# A nanobody against a MarR-type helix-turn-helix protein

The site on this target, an HTH MarR-type domain-containing protein from Bacteroidota, posed a problem of mixed chemistry. Exposed leucines and a phenylalanine lay among lysines and glutamates, spread over helices, strands and loops. A binder had to cover nonpolar surface while offering partners to any polar groups it cut off from water.

Target sequence: MENFCRMKELYRIVQQLELAVQQAHGLSVSECLTLCNIKNGTHSASELAENLSQSKSRISKILSGLEKKGLIQRKFDEKDKRKTIFAFTLLGKAKAAEVEQSTVDFPDVQINCKS

Starting nanobody: QVQLQESGGGLVQAGGSLRLSCAASGSDVSTDAFGWYRQAPGKEREFVAGILRTGNLYYADSVKGRFTISRDNAKNTVYLQMNSLKPEDTAVYYCAVEPFPPPGGPRRVDDDDEYWGQGTQVTVSS

Backbone model:
Amino acid sequence: MENFCRMKELYRIVQQLELAVQQAHGLSVSECLTLCNIKNGTHSASELAENLSQSKSRISKILSGLEKKGLIQRKFDEKDKRKTIFAFTLLGKAKAAEVEQSTVDFPDVQINCKS
Amino acid sequence: QVQLQESGGGLVQAGGSLRLSCAASGSDVSTDAFGWYRQAPGKEREFVAGILRTGNLYYADSVKGRFTISRDNAKNTVYLQMNSLKPEDTAVYYCAVEPFPPPGGPRRVDDDDEYWGQGTQVTVSS
């Protein structure tokens, strides 16, 4: 059960990170990672799904939420007008910079499986 | 045409307060996202405070607890109440908006969608 103990400890660390990120930025970890990936304002939903190892439906939900918050907006690619990409709004640029510069306290990542 | 006019800047002693106003035309304060930015001499423009389209507010860490962004929909005006001012708050303050939907329809990836006011000077003396 050593691998299951390691999995439980990693899950606990991730939950602590979610709480810290929410307190610091008012966003989920997934939302912050998505903003970091859009940083240059050119990523598509399919590229984001691949980069974040998420389903297309999960990425679509994250993007819709960020759009509702006014942090990103849809634009079209000049070279391929069928291709929708997501770009920062003015406030999204500011939020992404804040997230990138943030130092969030990570729990100790040494995994001790004695319990 | 979207136009923004800032007012309310001036000279104030440290610890004092000012309220900046951003009067908007061609934009709807009740539904558009607005932000306040500032630029000190020799520094890059930095974010201060914003109102999201959802109405949620957010602030740069350097001003949290001291500055408050708000809006008056009837006057189509956004405010920045600045309390406990410090000399490092000295800068030109700009109001900015990104209208939704963009005027003139959908935009290309390399187009800017934001509009800026001309700025108002805030000077905090020690």

All structures and outcomes were computed rather than measured, with changes in binding read from how a structure prediction model scored each variant's interface. Residues are numbered sequentially along each chain, not by an antibody scheme.

At the start, the nanobody's framework and CDR2 met the helical surface around target Leu90, Leu91 and Lys69, while CDR3 ran along the stretch from target Gln73 to Glu78. Each candidate carried one mutation of the best design so far, called the parent sequence.

## 1. Arg107→Tyr

Arg107, in CDR3, only grazed target Lys75 and Phe76. With tyrosine there, predicted affinity fell sharply. The nanobody could no longer be placed with confidence, so there were no new contacts to read. The arginine's faint contacts did not explain so large a loss.

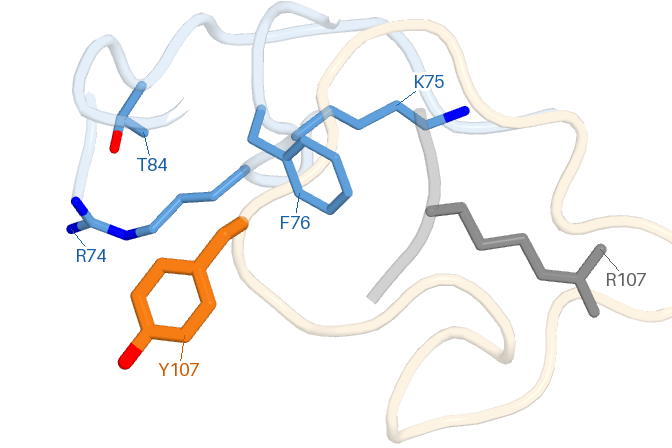
Arg107→Tyr laid onto the parent's pose near target Arg74, Lys75, Phe76 and Thr84, with the old side chain gray, the new one orange and target residues blue. These views use one predicted model apiece and draw its polar contacts as dashes; some don't hold up in repeat predictions, and the text doesn't count them.

## 2. Leu52→Tyr

Leu52 of CDR2 rested against target Lys69 and Leu91. The tyrosine candidate was a far poorer predicted binder, and its position on the target was uncertain. A long, rigid phenol may have been too much for a space that suited a compact aliphatic side chain.

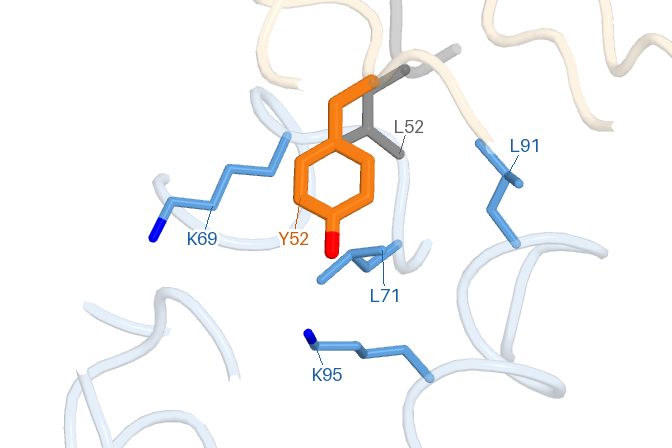
Leu52→Tyr with target Lys69, Leu71, Leu91 and Lys95.

## 3. Tyr58→Met

Tyr58, also in CDR2, lay against target Leu91 and Lys95 and hydrogen-bonded to the Leu91 backbone. The methionine candidate was predicted to bind better and became the parent sequence.

Met58 settled on target Ala94 and Lys95. The tyrosine's hydrogen bond was gone, as was one from binder Tyr37 to the backbone of target Leu90, but binder Asp61 no longer sat near the like charge of target Glu98. A flexible, nonpolar chain probably followed this helix surface better than the ring had, and the eased repulsion may have helped.

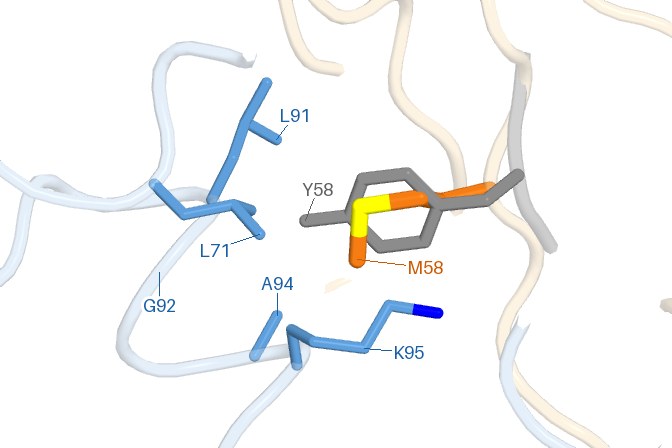
Tyr58→Met beside target Leu71, Leu91, Gly92, Ala94 and Lys95.

## 4. Arg53→Met

Arg53 in CDR2 donated a hydrogen bond to the backbone of target Glu67, touched Gly70 and paired its own backbone with that of Lys69. Predicted affinity fell with methionine. Met53 kept the backbone pairing and lay along target Lys68, Lys69 and Gly70, but the Glu67 bond disappeared, and binder Leu52 lost touch with Lys69. Extra packing apparently could not replace a side-chain donor.

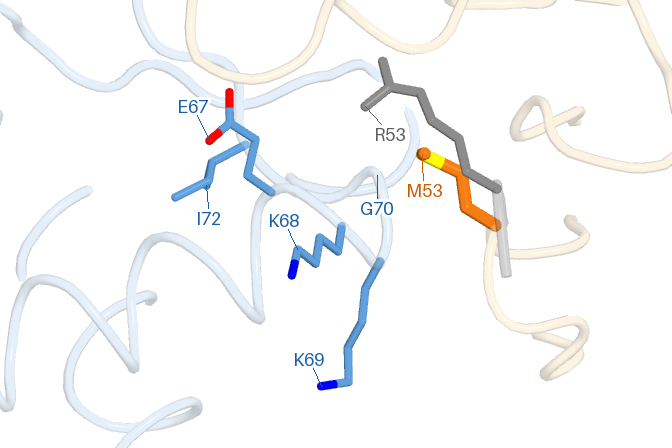
Arg53→Met with target Glu67, Lys68, Lys69, Gly70 and Ile72.

## 5. Arg53→Gln

The same arginine, with its bond to the target's Glu67 backbone, was next exchanged for a neutral amide. This candidate was inferior by the score. Gln53 only brushed target residues Glu67 to Gly70, and binder Leu52 again parted from target Lys69. Glutamine can donate hydrogen bonds, but it was probably too short to make this one.

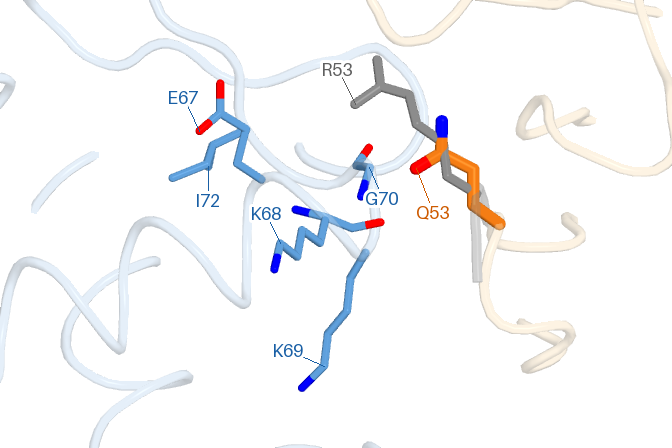
Arg53→Gln near target Glu67 through Gly70 and Ile72.

## 6. Asp113→Ser

Asp113 in CDR3 leaned on target Gln73 and formed a salt bridge with Lys75. Predicted affinity rose with serine, and the mutation was carried forward alongside Met58.

Ser113 gave up the salt bridge and hydrogen-bonded to target Gln73. Elsewhere, binder Arg107 came to rest on target Lys75, while binder Leu52 lost its contact with target Lys69. Exposed salt bridges often contribute little because water solvates both partners well, so a small hydroxyl that let the loop settle may have been the better bargain.

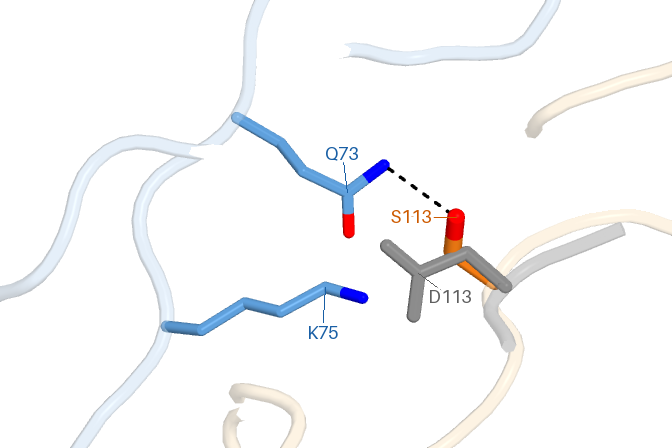
Asp113→Ser with target Gln73 and Lys75.

## 7. Pro103→Ile

Pro103 sat in CDR3 without any lasting contact with the target. Isoleucine left predicted affinity essentially unchanged and was not kept. It found no steady partner either, although binder Arg108 lost its packing against target Glu78. The loop did not seem to depend on proline's rigidity here.

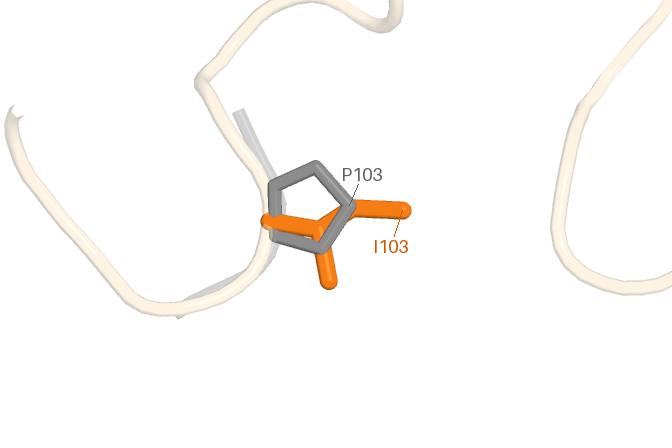
Pro103→Ile, with no target residue near enough to be drawn.

## 8. Leu52→Tyr

This mutation was tried again in the parent sequence containing Met58 and Ser113, where Leu52 nestled against target Leu71 and Leu91. The candidate was predicted to bind worse. Tyr52 still reached Leu71 but lost Leu91, suggesting that the ring could not fit against both target leucines as the aliphatic side chain had.

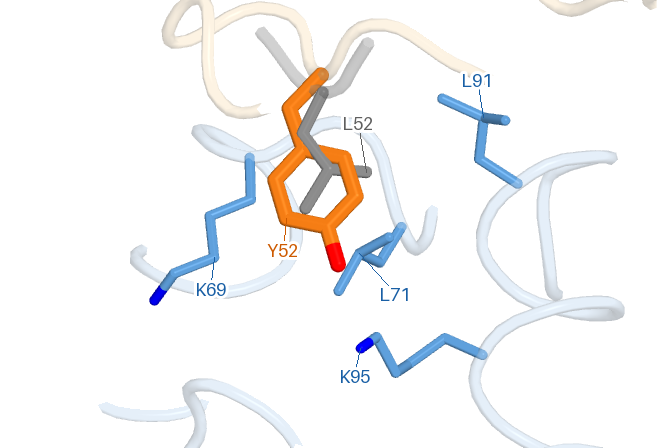
Leu52→Tyr among target Lys69, Leu71, Leu91 and Lys95.

## 9. Gly50→Ser

Gly50 of CDR2 made only glancing contact with target Leu91. Serine produced a much poorer predicted binder, for which no reliable arrangement of the complex emerged. Even a small side chain may have crowded the target leucine, or the binder's own backbone may have needed glycine.

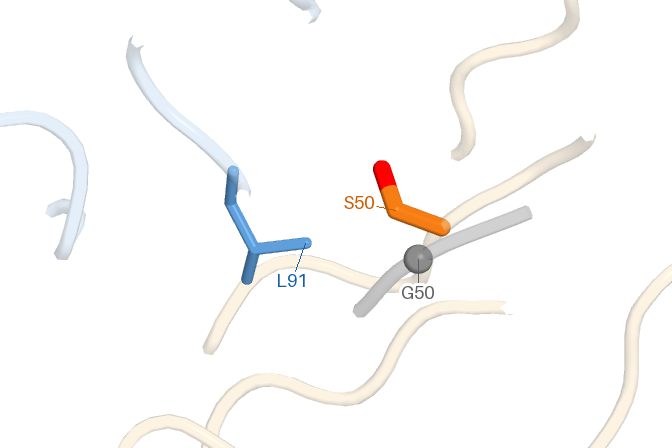
Gly50→Ser next to target Leu91.

## 10. Met58→Leu

Met58 in CDR2 covered target Ala94 and Lys95. Changing it to leucine lowered predicted affinity. Leu58 touched the same residues, so the contacts offered no explanation. Since methionine had also outdone tyrosine, its slender, unbranched shape may have mattered more than hydrophobicity alone.

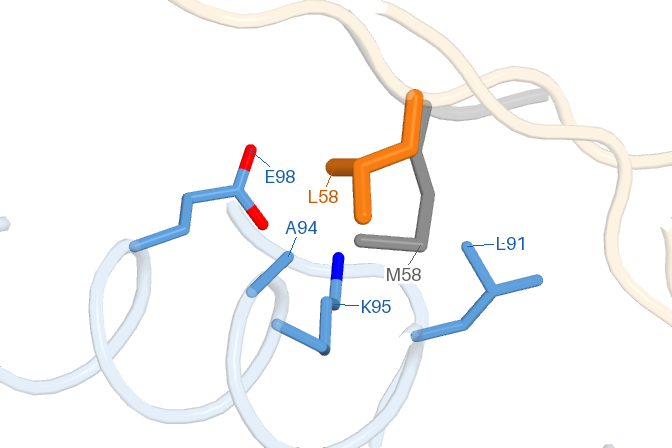
Met58→Leu with target Leu91, Ala94, Lys95 and Glu98.

## 11. Arg53→Lys

In this parent sequence, CDR2's Arg53 hydrogen-bonded to the backbones of target Glu67 and Lys68 and lay along Lys68 to Gly70. The lysine candidate was predicted to bind worse. Lys53 preserved the charge, the packing and the backbone pairing with target Lys69, yet lost the bonds to Glu67 and Lys68. Together with methionine and glutamine, this pointed to the reach and donor geometry of the guanidinium group as the likely requirement.

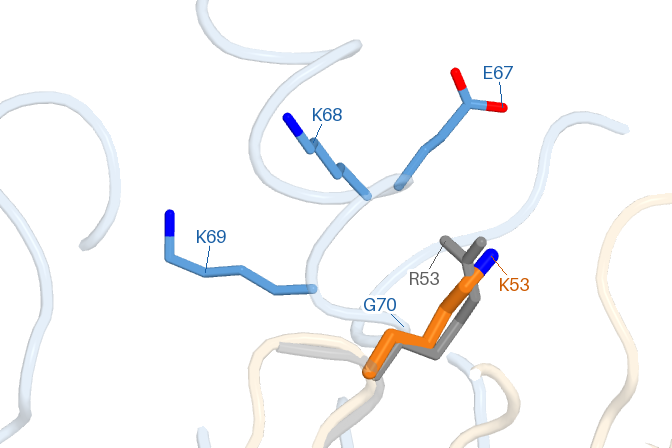
Arg53→Lys alongside target Glu67, Lys68, Lys69 and Gly70.

## 12. Arg108→Lys

Arg108 in CDR3 pressed against target Phe76 and Glu78, forming a salt bridge with the latter. The lysine candidate was about level by the score, and the parent sequence stayed as it was. Lys108 reproduced both the packing and the salt bridge, so either long, positive side chain seemed able to serve this carboxylate.

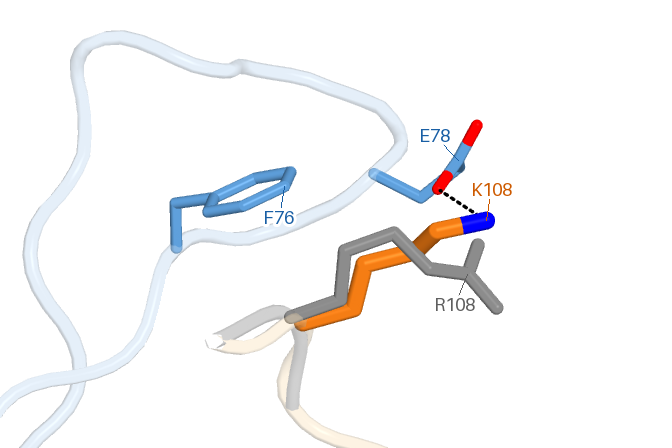
Arg108→Lys with target Phe76 and Glu78.

## 13. Thr54→Asp

Thr54 of CDR2 sat against target Lys69. The aspartate candidate was superior by the score, and Asp54 joined Met58 and Ser113 in the parent sequence.

Asp54 itself hardly touched Lys69, and the other changes lay farther off. Binder Arg107 gained packing and a hydrogen bond with target Gln73, while Ser113 lost its bond to that residue. Binder Tyr37 recovered its hydrogen bond to the backbone of target Leu90, though neither it nor binder Glu98 still packed against that leucine. A negative charge near target Lys68 and Lys69 may have supplied longer-range attraction, but no salt bridge appeared, and the cause remained uncertain.

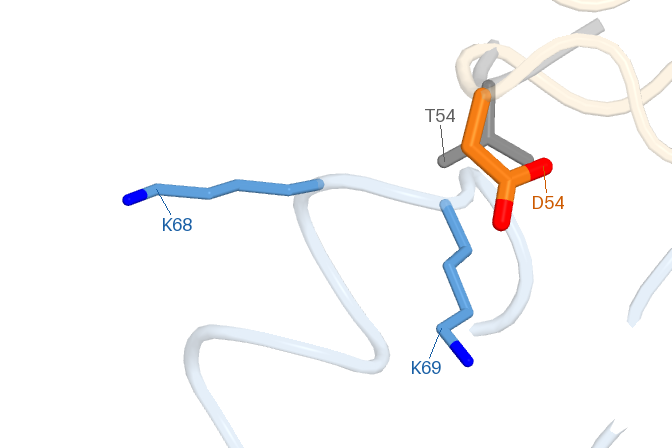
Thr54→Asp near target Lys68 and Lys69.

## 14. Asn56→His

Asn56, in CDR2, just skimmed target Gly26. With histidine, the nanobody was predicted to bind about as well, and the mutation was not retained. His56 made only marginal contact with target His25, Gly26 and Lys95, consistent with a position on the rim of the interface.

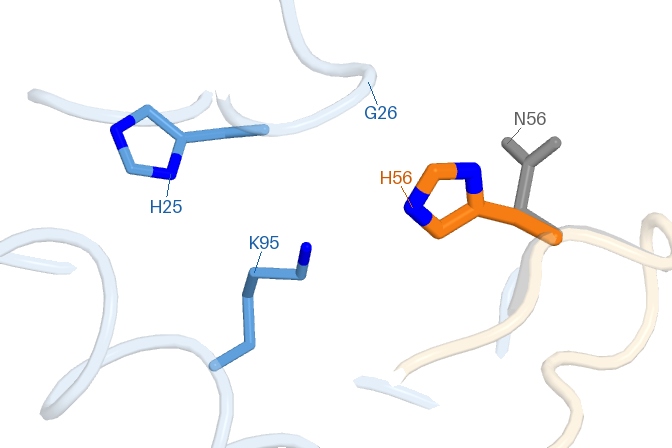
Asn56→His with target His25, Gly26 and Lys95.

## 15. Phe34→Val

Phe34 of CDR1 was at the limit of contact with target Leu91. Predicted affinity held steady with valine, and the parent sequence was unchanged. Val34 was similarly peripheral. Among several shifts elsewhere, target Gln73 exchanged its hydrogen bond with binder Arg107 for bonds with binder Glu98 and Ser113, and the gains and losses may simply have cancelled.

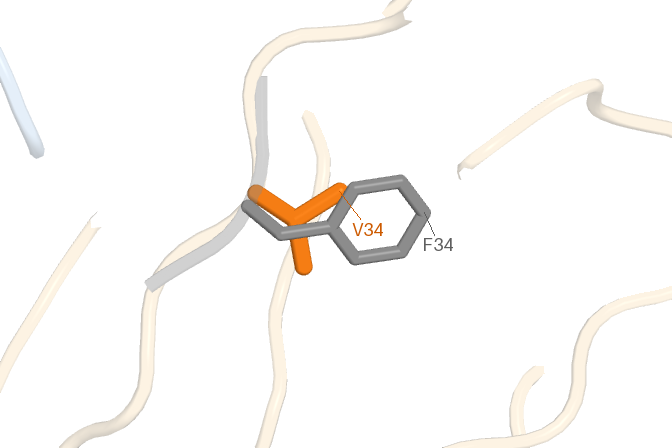
Phe34→Val, with no target residue within drawing distance.

## 16. Arg107→Asp

By now Arg107 in CDR3 hydrogen-bonded to target Gln73, lay against Gln73 and Lys75, and paired backbones with Phe76. Aspartate made the nanobody a poorer predicted binder.

Asp107 held no persistent contact, and its neighbours suffered too: Arg108 lost its salt bridge to target Glu78, and Val109 its backbone bond to target Phe76. New contacts around target Leu90 and Leu91 did not make up the difference. With tyrosine also disfavored, a long, flexible, positive side chain appeared to help seat this part of the loop.

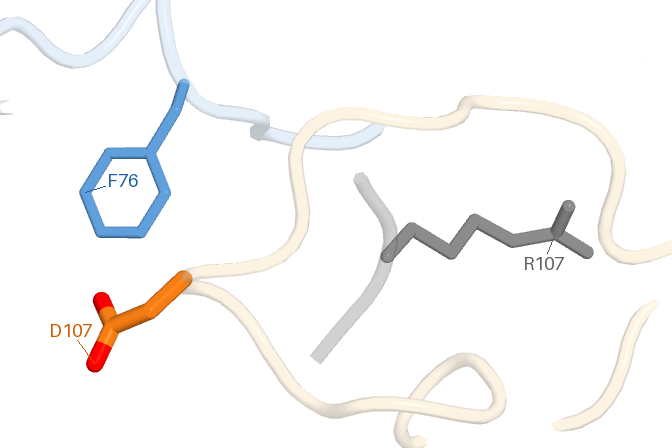
Arg107→Asp beside target Phe76, with the parent binder laid onto the new pose.

## 17. Gly35→Asp

Gly35, in CDR1, lightly touched target Leu91. The aspartate candidate was predicted to bind far worse and yielded no trustworthy placement on the target. The likeliest reading was that it forced both bulk and charge toward a nonpolar leucine, although disruption of the nanobody's own packing was also possible.

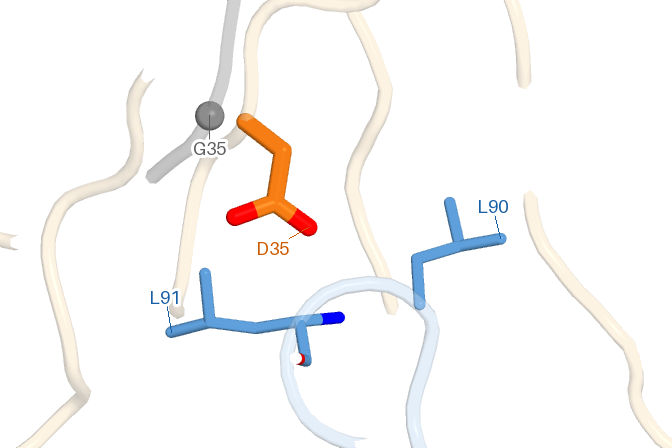
Gly35→Asp with target Leu90 and Leu91.

## The resulting design

The best design was candidate 13, carrying Thr54→Asp + Tyr58→Met + Asp113→Ser. It was predicted to bind far better than the starting nanobody, and its interface was modelled with confidence.

Final sequence: QVQLQESGGGLVQAGGSLRLSCAASGSDVSTDAFGWYRQAPGKEREFVAGILRDGNLMYADSVKGRFTISRDNAKNTVYLQMNSLKPEDTAVYYCAVEPFPPPGGPRRVDDDSEYWGQGTQVTVSS

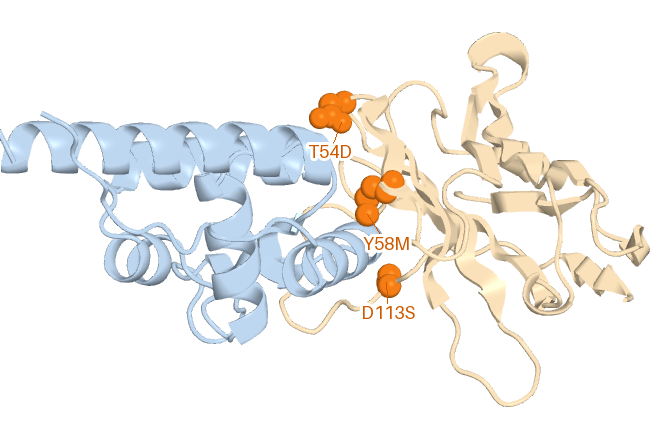
The whole final complex, with the target pale blue, the binder pale orange and the side chains of Asp54, Met58 and Ser113 as orange spheres.

## What this target wanted from a binder

The predictions favored close nonpolar cover around target Leu90 and Leu91. Framework Phe47 and Trp116 supplied part of it, and Tyr37 added a hydrogen bond to the target backbone, though none of these was varied. In CDR2, leucine was preferred at 52, against target Leu71 and Leu91, and methionine at 58, against target Ala94 and Lys95. The changes to avoid were tyrosine at either position, leucine at 58 and, especially, added side chains at binder Gly35 and Gly50.

On the polar surfaces, the predictions favored arginine at binder 53, reaching the backbone of target Glu67, and at 107, lying along the strand from target Gln73 to Phe76, where binder Val109 also paired with the backbone. Every replacement tried for these arginines lowered predicted affinity, even lysine at 53, whereas 108 accepted either arginine or lysine opposite target Glu78. Aspartate was favored at binder 54, near the target's lysines, but small, neutral serine did better than aspartate at 113, so charge pairing alone was an unreliable guide. The mutations tried at binder 34, 56 and 103, all with little or no target contact, made no appreciable predicted difference.